# Fitting a minibinder to a putative pre-16S rRNA nuclease

A protein surface that mixes oily side chains with charged ones sets a binder two tasks: cover the nonpolar parts, and compensate any polar group that loses its water. The largely helical site considered here, on a putative pre-16S rRNA nuclease, is such a surface.

Target sequence: MPLFNMHQIRGQLGRDQRLLGLDPGQKTIGLALSDVSLMLASPYGALRRGKLSVVAAEIRRIAAREGVGGLVSGLPLSMDGSFGPAAQAARDWMISLSEQVGLPAAMWDERLSSSAVNRMLIQDADMTRQRRAELVDKLAASYMLQGALDATAE

Starting minibinder, 64 residues: PVRAFQVFLHQLVEEGDDPDYAYEFAQELAVEFLRENGYEGDRRVRAALARTLRQLAELAERRR

Modelled complex:
């Protein structure tokens, strides 16, 4: 199943369906859920990052419970906009996940949201700021999804 | 992108274990947001964020 852009995936949702935002980290996948009007994203929780088939099964359960009709994940482009190895791996993973879950998926360029938060996180090597990074990590999927919803609203 | 940032700040203070610390962080992020996006001279954006930060100060106070 090919990946869609945000406008395409919004157009494929049923009236009562939501989007599930994903922020894959090294150990966990952050989750966010939209409302059915596709106007607001909220933090939903997290999954352990393990076997793709296990992640897909968990997402299928969430989709059945919450009415998810599509998946959205951040696309980790380099700051100069180049499509590097991290972006290629993320795209390939989302294609495979979309196939196993059976839902359309889109990727969103995270640079199109606010760069201030991303820049602070990327440049923060100070251990005294670990508390801030943990708080932002809880909300990263929601922030990405909210940016995508706002940028593509009609 | 200002609305998405405002929602993010609200969730940051609402979800933080320490609401005073989360509010302090939100203030710093608002300053950086204005700078990184070139809004430092934009009175409408500055006013919108000021209103948001006042609302978040009240939220943090209620959560104490």
């Amino acid at each position: 199943m090919p990946l869609f852009n945000m406008h395409q995936i919004r157009g494929q949702l049923g009236r009562d369906q939501r989007l599930l935002g994903l922020d894959p980290g090294q150990k966990t996948i952050g989750l966010a859920l939209s409302d059915v009007s596709l106007m607001l994203a909220s933090p939903y929780g997290a999954l352990r990052r393990g076997k793709l088939s296990v992640v897909a099964a968990e997402i299928r359960r969430i989709a059945a419970r919450e009415g998810v009709g599509g998946l959205v994940s951040g696309l980790p482009l380099s700051m100069d906009g180049s499509f590097g190895p991290a972006a290629q791996a993320a795209r390939d993973w989302m294609i495979s996940l979309s196939e196993q879950v059976g839902l359309p998926a889109a990727m969103w360029d995270e640079r199109l949201s606010s760069s201030a938060v991303n820049r602070m996180l990327i440049q923060d090597a100070d251990m005294t700021r670990q508390r801030r990074a943990e708080l932002v990590d809880k909300l990263a999927a929601s922030y990405m999804l909210q940016g995508a919803l706002d940028a593509t609203a009609e | 992108p200002v609305r998405a940032f405002q929602v993010f700040l609200h969730q940051l203070v609402e979800e933080g274990d320490d609401p005073d610390y989360a509010y302090e962080f939100a203030q710093e992020l608002a300053v950086e947001f204005l700078r990184e996006n070139g809004y430092e001279g934009d009175r409408r954006v500055r006013a919108a964020l000021a209103r948001t930060l006042r609302q978040l100060a009240e939220l943090a106070e209620r959560r104490r």

All structures and binding outcomes here are computed predictions, and none is measured. Each variant makes one substitution in the working design, the best binder so far, and is compared with it.

## Y21D

Problem: Is the binder predicted to attach better after Y21D, in its second helix?

Solution: Yes, far better. The starting design has no reliable placement on the target, so the contacts of Y21 are unknown. In the variant, D21 forms a salt bridge with target R132. Replacing a bulky, neutral ring with a short carboxylate plausibly gives the binder an electrostatic anchor. Y21D enters the working design.

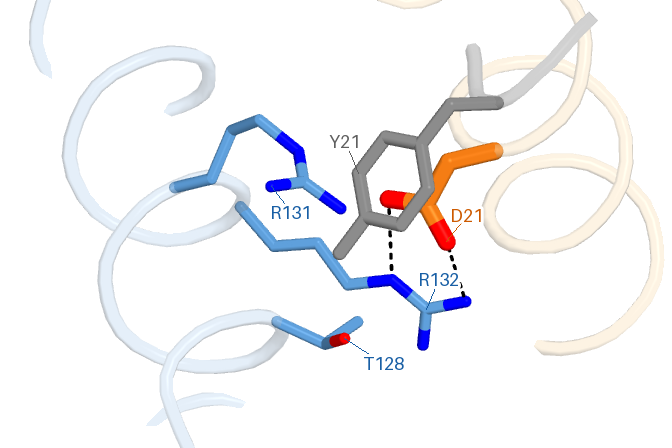
Y21D beside target T128, R131 and R132, with the old side chain in gray, the new one in orange and target residues in blue. Only one of the repeated predictions is pictured each time, with dashes for its possible hydrogen bonds; only those that persist from model to model count as bonds in the text.

## A4L

Problem: Is A4L, in the binder's first helix, harmful or helpful to predicted binding?

Solution: Harmful, apparently. A4 rests against target Q146 and makes a backbone hydrogen bond to target D150. Leucine touches target Y143, Q146 and G147, but that bond disappears, as does the contact between binder V7 and target Q146. The larger side chain may keep the helix from sitting close. A4 stays.

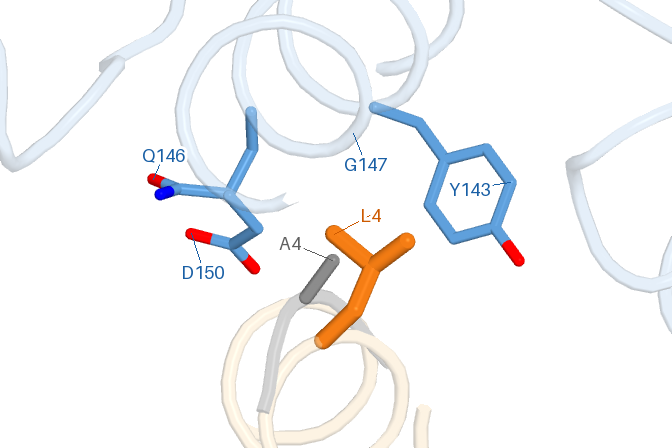
A4L with target Y143, Q146, G147 and D150.

## G16S

Problem: Would G16S, in a binder loop, hurt the grip on the target?

Solution: No, binding is expected to hold steady. Glycine only grazes target L135, whereas serine settles against it. A small polar group probably gains little from meeting a leucine. The working design keeps G16.

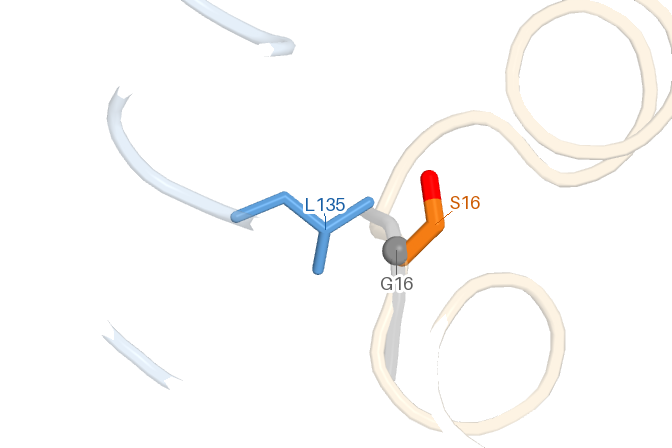
G16S with target L135.

## E24D

Problem: Does E24D, in the second helix, do anything to predicted binding?

Solution: Not really. The shorter acid gives up the salt bridge that E24 makes with target R132 and only brushes that residue. Binder E28 also leaves target M120, and binder R35 approaches the like-charged target R119. These changes look unfavorable, so the contacts do not explain the neutral result. E24 stays.

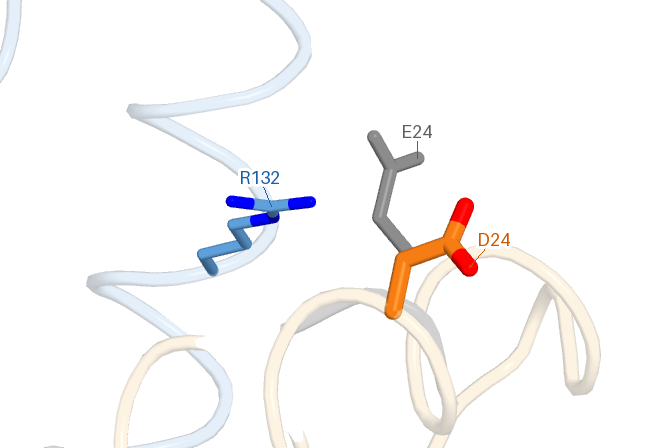
E24D with target R132.

## L29F

Problem: After L29F, in the second helix, does the modelled binder attach better than before?

Solution: No, it attaches far less well. L29 fits against target V117 and M120, while the phenylalanine variant cannot be placed with confidence. Both side chains are hydrophobic, so shape is the likely difficulty: a rigid ring may not fit where leucine does. L29 is retained.

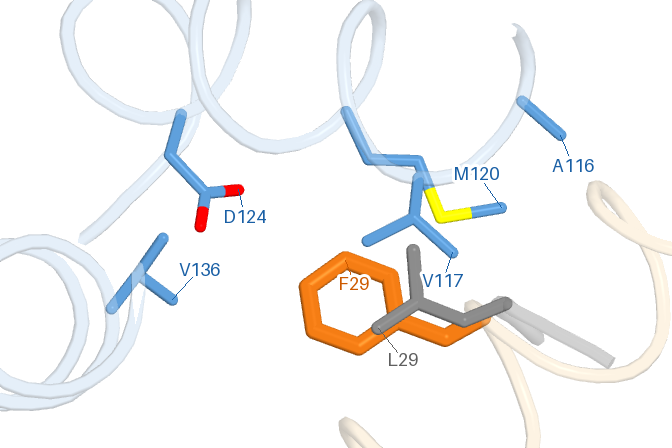
L29F with target A116, V117, M120, D124 and V136.

## R3H

Problem: Does R3H, in the first helix, help or harm?

Solution: It helps, according to the prediction. R3 lies against target D150 and forms a salt bridge with it. Histidine keeps the close contact and makes a hydrogen bond instead, while binder L29 loses touch with target V117. A compact hydrogen-bonding ring may suit this spot better than a long, flexible cation. R3H is carried forward.

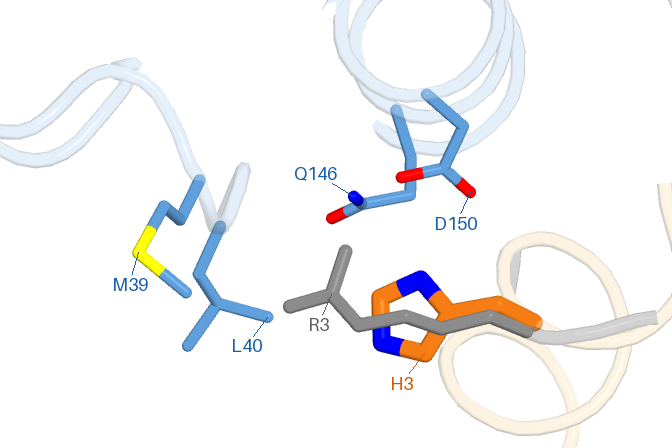
R3H with target M39, L40, Q146 and D150.

## E15Y

Problem: Would E15Y, in the first helix, loosen the binder's hold?

Solution: No, it is predicted to improve it. E15 contacts target K138 and pairs with its charge. Tyrosine surrenders that salt bridge but spreads across target P43, K138 and L139, while binder Q11 loses contact with target P43. Lysine has a hydrocarbon stem, and covering it along with proline and leucine seems worth more than the ion pair. E15Y joins the working design.

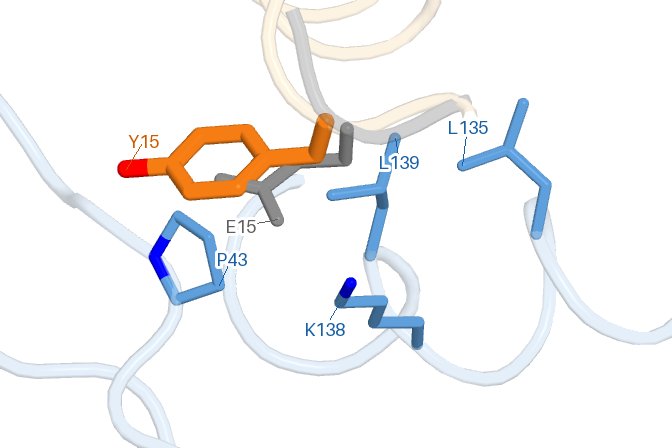
E15Y with target P43, L135, K138 and L139.

## A22L

Problem: Does A22L, in the second helix, affect binding at all?

Solution: Yes, it weakens predicted binding. A22 has no lasting contact with the target, whereas leucine reaches target L135. That added hydrophobic contact does not explain the loss, although crowding within the binder is one possibility. A22 stays.

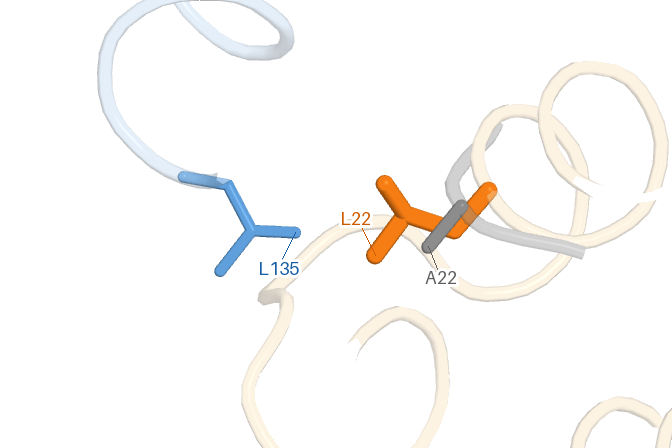
A22L with target L135.

## E24D alongside H3 and Y15

Problem: With H3 and Y15 now in the binder, does it attach better after E24D?

Solution: No, predicted binding is about as before. In this working design E24 only skims target R132, and aspartate does the same. Shortening such a marginal side chain presumably disturbs little. The substitution is not adopted.

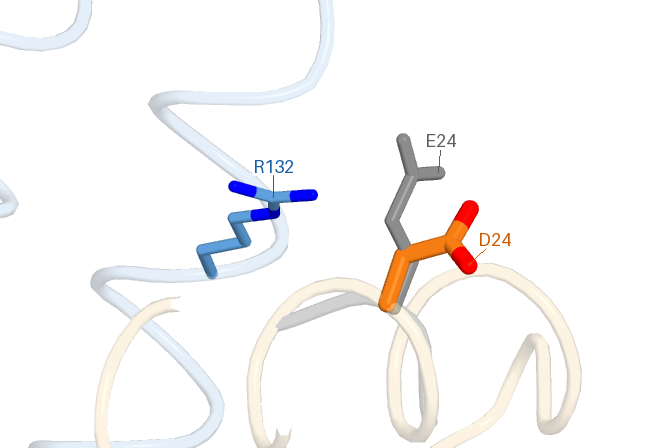
E24D beside target R132.

## H3K

Problem: Is H3K, in the first helix, helpful or harmful?

Solution: Very harmful, in the prediction. Histidine sits against target D150 and hydrogen-bonds to it, but lysine scarcely meets it. Elsewhere, binder E32 gains packing against target M120, and binder E36 loses packing against target R119. Since arginine also trails histidine, geometry appears to matter more here than positive charge. H3 is kept.

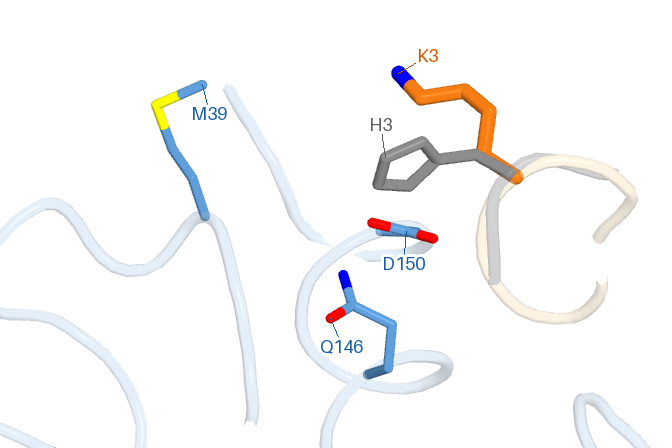
H3K with target M39, Q146 and D150.

## F5M

Problem: Would F5M, in the first helix, hurt the binder's grip?

Solution: No, computed binding holds steady. F5 makes only glancing contact with target Y143. Methionine lies against it more fully, while binder E36 loses its packing against target R119. The changes may offset each other, or both may be minor. F5 remains.

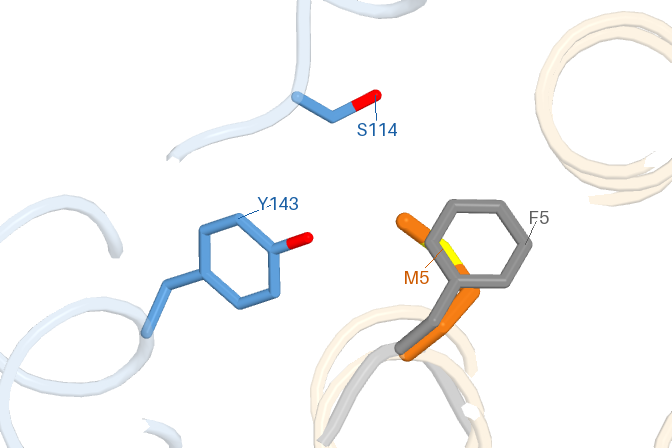
F5M with target S114 and Y143.

## F33I

Problem: Does F33I, in the second helix, make any difference?

Solution: Yes, modelled binding weakens. Isoleucine presses against target A116, which F33 only brushes. Binder D18 gains contact with target R131, and binder D21 gains a salt bridge with target R129. However, packing is lost between binder A4 and target Y143, and between binder E36 and target R119. Such scattered changes suggest that the binder shifts into a poorer fit. F33 stays.

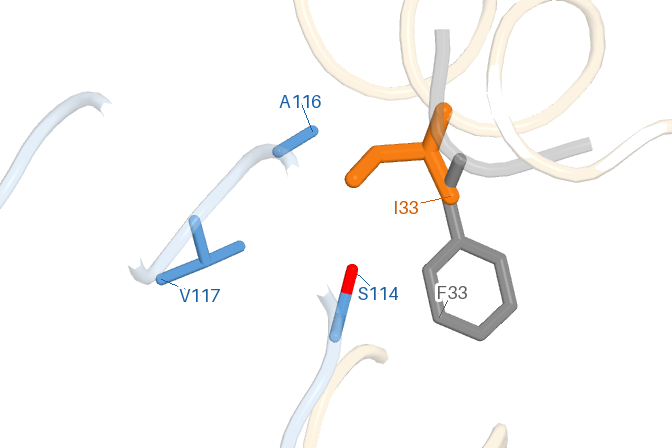
F33I with target S114, A116 and V117.

## E24R

Problem: Is attachment expected to improve after E24R reverses a charge in the second helix?

Solution: No, it is about as before. Both side chains make only faint contact with target R132, and binder F25 loses contact with target M120. With glutamate, aspartate and arginine all faring alike, position 24 appears to contribute little. The working design retains E24.

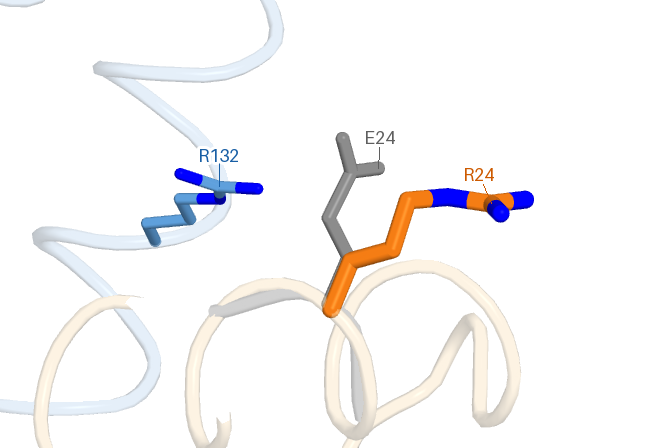
E24R with target R132.

## D21N

Problem: Does D21N, in the second helix, harm or help predicted binding?

Solution: It harms it, apparently. The salt bridge with target R132 becomes a hydrogen bond. Binder F5 also gains contact with target V117, and binder E36 loses its hydrogen bond to target S115. Asparagine is close to aspartate in size but neutral, which suggests that the charge itself matters. D21 is kept.

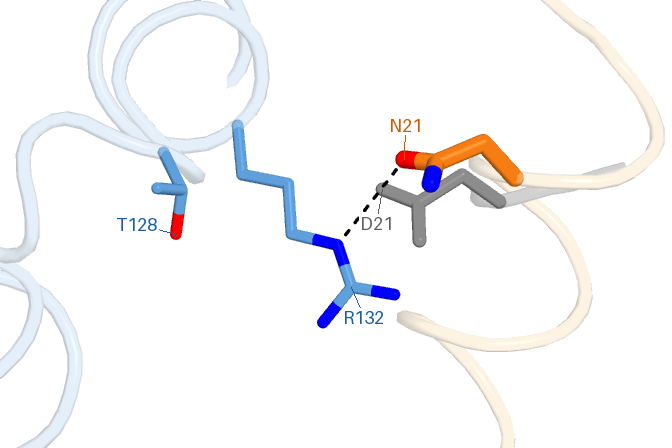
D21N with target T128 and R132.

## F25Y

Problem: Would F25Y, in the second helix, weaken the binder's hold?

Solution: Yes, it is predicted to. Both rings lie against target M120, R132 and V136, and tyrosine adds a hydrogen bond to the backbone of target M120. Binder F5 meets target V117 and binder N37 hydrogen-bonds to target S114, but binder Y15 leaves target L139. The new bonds may not repay that loss and the cost of stripping water from a hydroxyl. F25 stays.

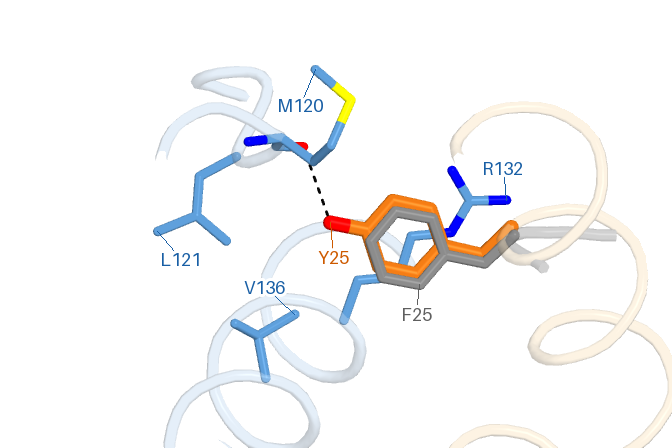
F25Y with target M120, L121, R132 and V136.

## F8Y

Problem: Does F8Y, in the first helix, change predicted binding at all?

Solution: Yes, it weakens it. F8 nestles among target V117, V136, L139 and Y143. Tyrosine loses the contact with target V136 and gains no hydrogen bond to the target, so its hydroxyl is probably unwelcome in this nonpolar patch. F8 is retained.

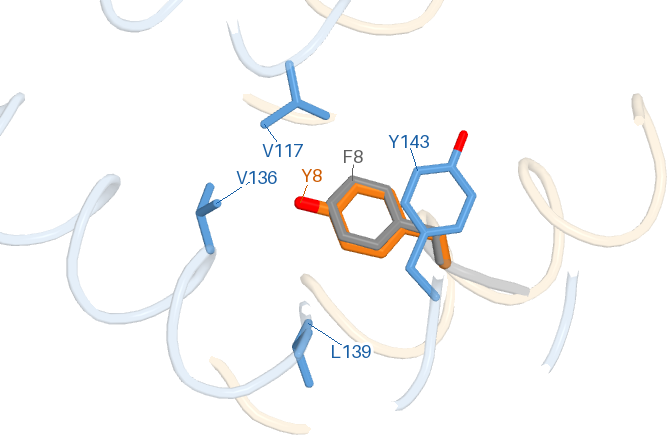
F8Y with target V117, V136, L139 and Y143.

## What the target wants from a binder

The best design carries Y21D, R3H and E15Y. It has a confidently modelled interface and is predicted to bind far better than the starting design.

Final sequence: PVHAFQVFLHQLVEYGDDPDDAYEFAQELAVEFLRENGYEGDRRVRAALARTLRQLAELAERRR

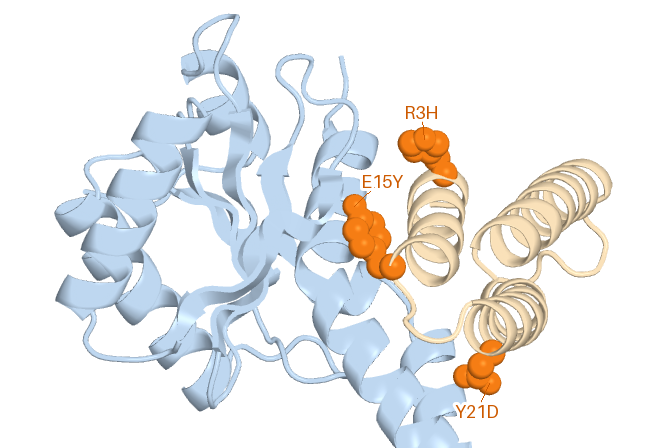
The whole final complex, with the target in pale blue, the binder in pale orange and the side chains changed by R3H, E15Y and Y21D as orange spheres.

The predictions favor a closely fitted nonpolar center. Binder F8, L12, F25 and L29 together cover target V117, M120, L135, V136, L139 and Y143. Phenylalanine is preferred to tyrosine at binder positions 8 and 25, and leucine to phenylalanine at 29. Tyrosine at 15 extends the packing over target P43 and K138.

Around that center, they favor well-placed polar groups: an acid at binder position 21 for target R132, and histidine at 3 for target D150, with a small alanine beside it at 4. Binder E28 also pairs with target R132, binder E32 and E36 pair with target R119, and binder Q11 hydrogen-bonds to target A41 and S142, though no variant tests these directly.

The predictions argue against hydroxyls on the central rings, leucine at binder positions 4 or 22, isoleucine at 33, lysine at 3 and removing the charge at 21. Positions 5, 16 and 24 tolerate the substitutions tried but gain nothing from them. An added contact alone is a poor guide, since several variants make new contacts and are still predicted to bind less well.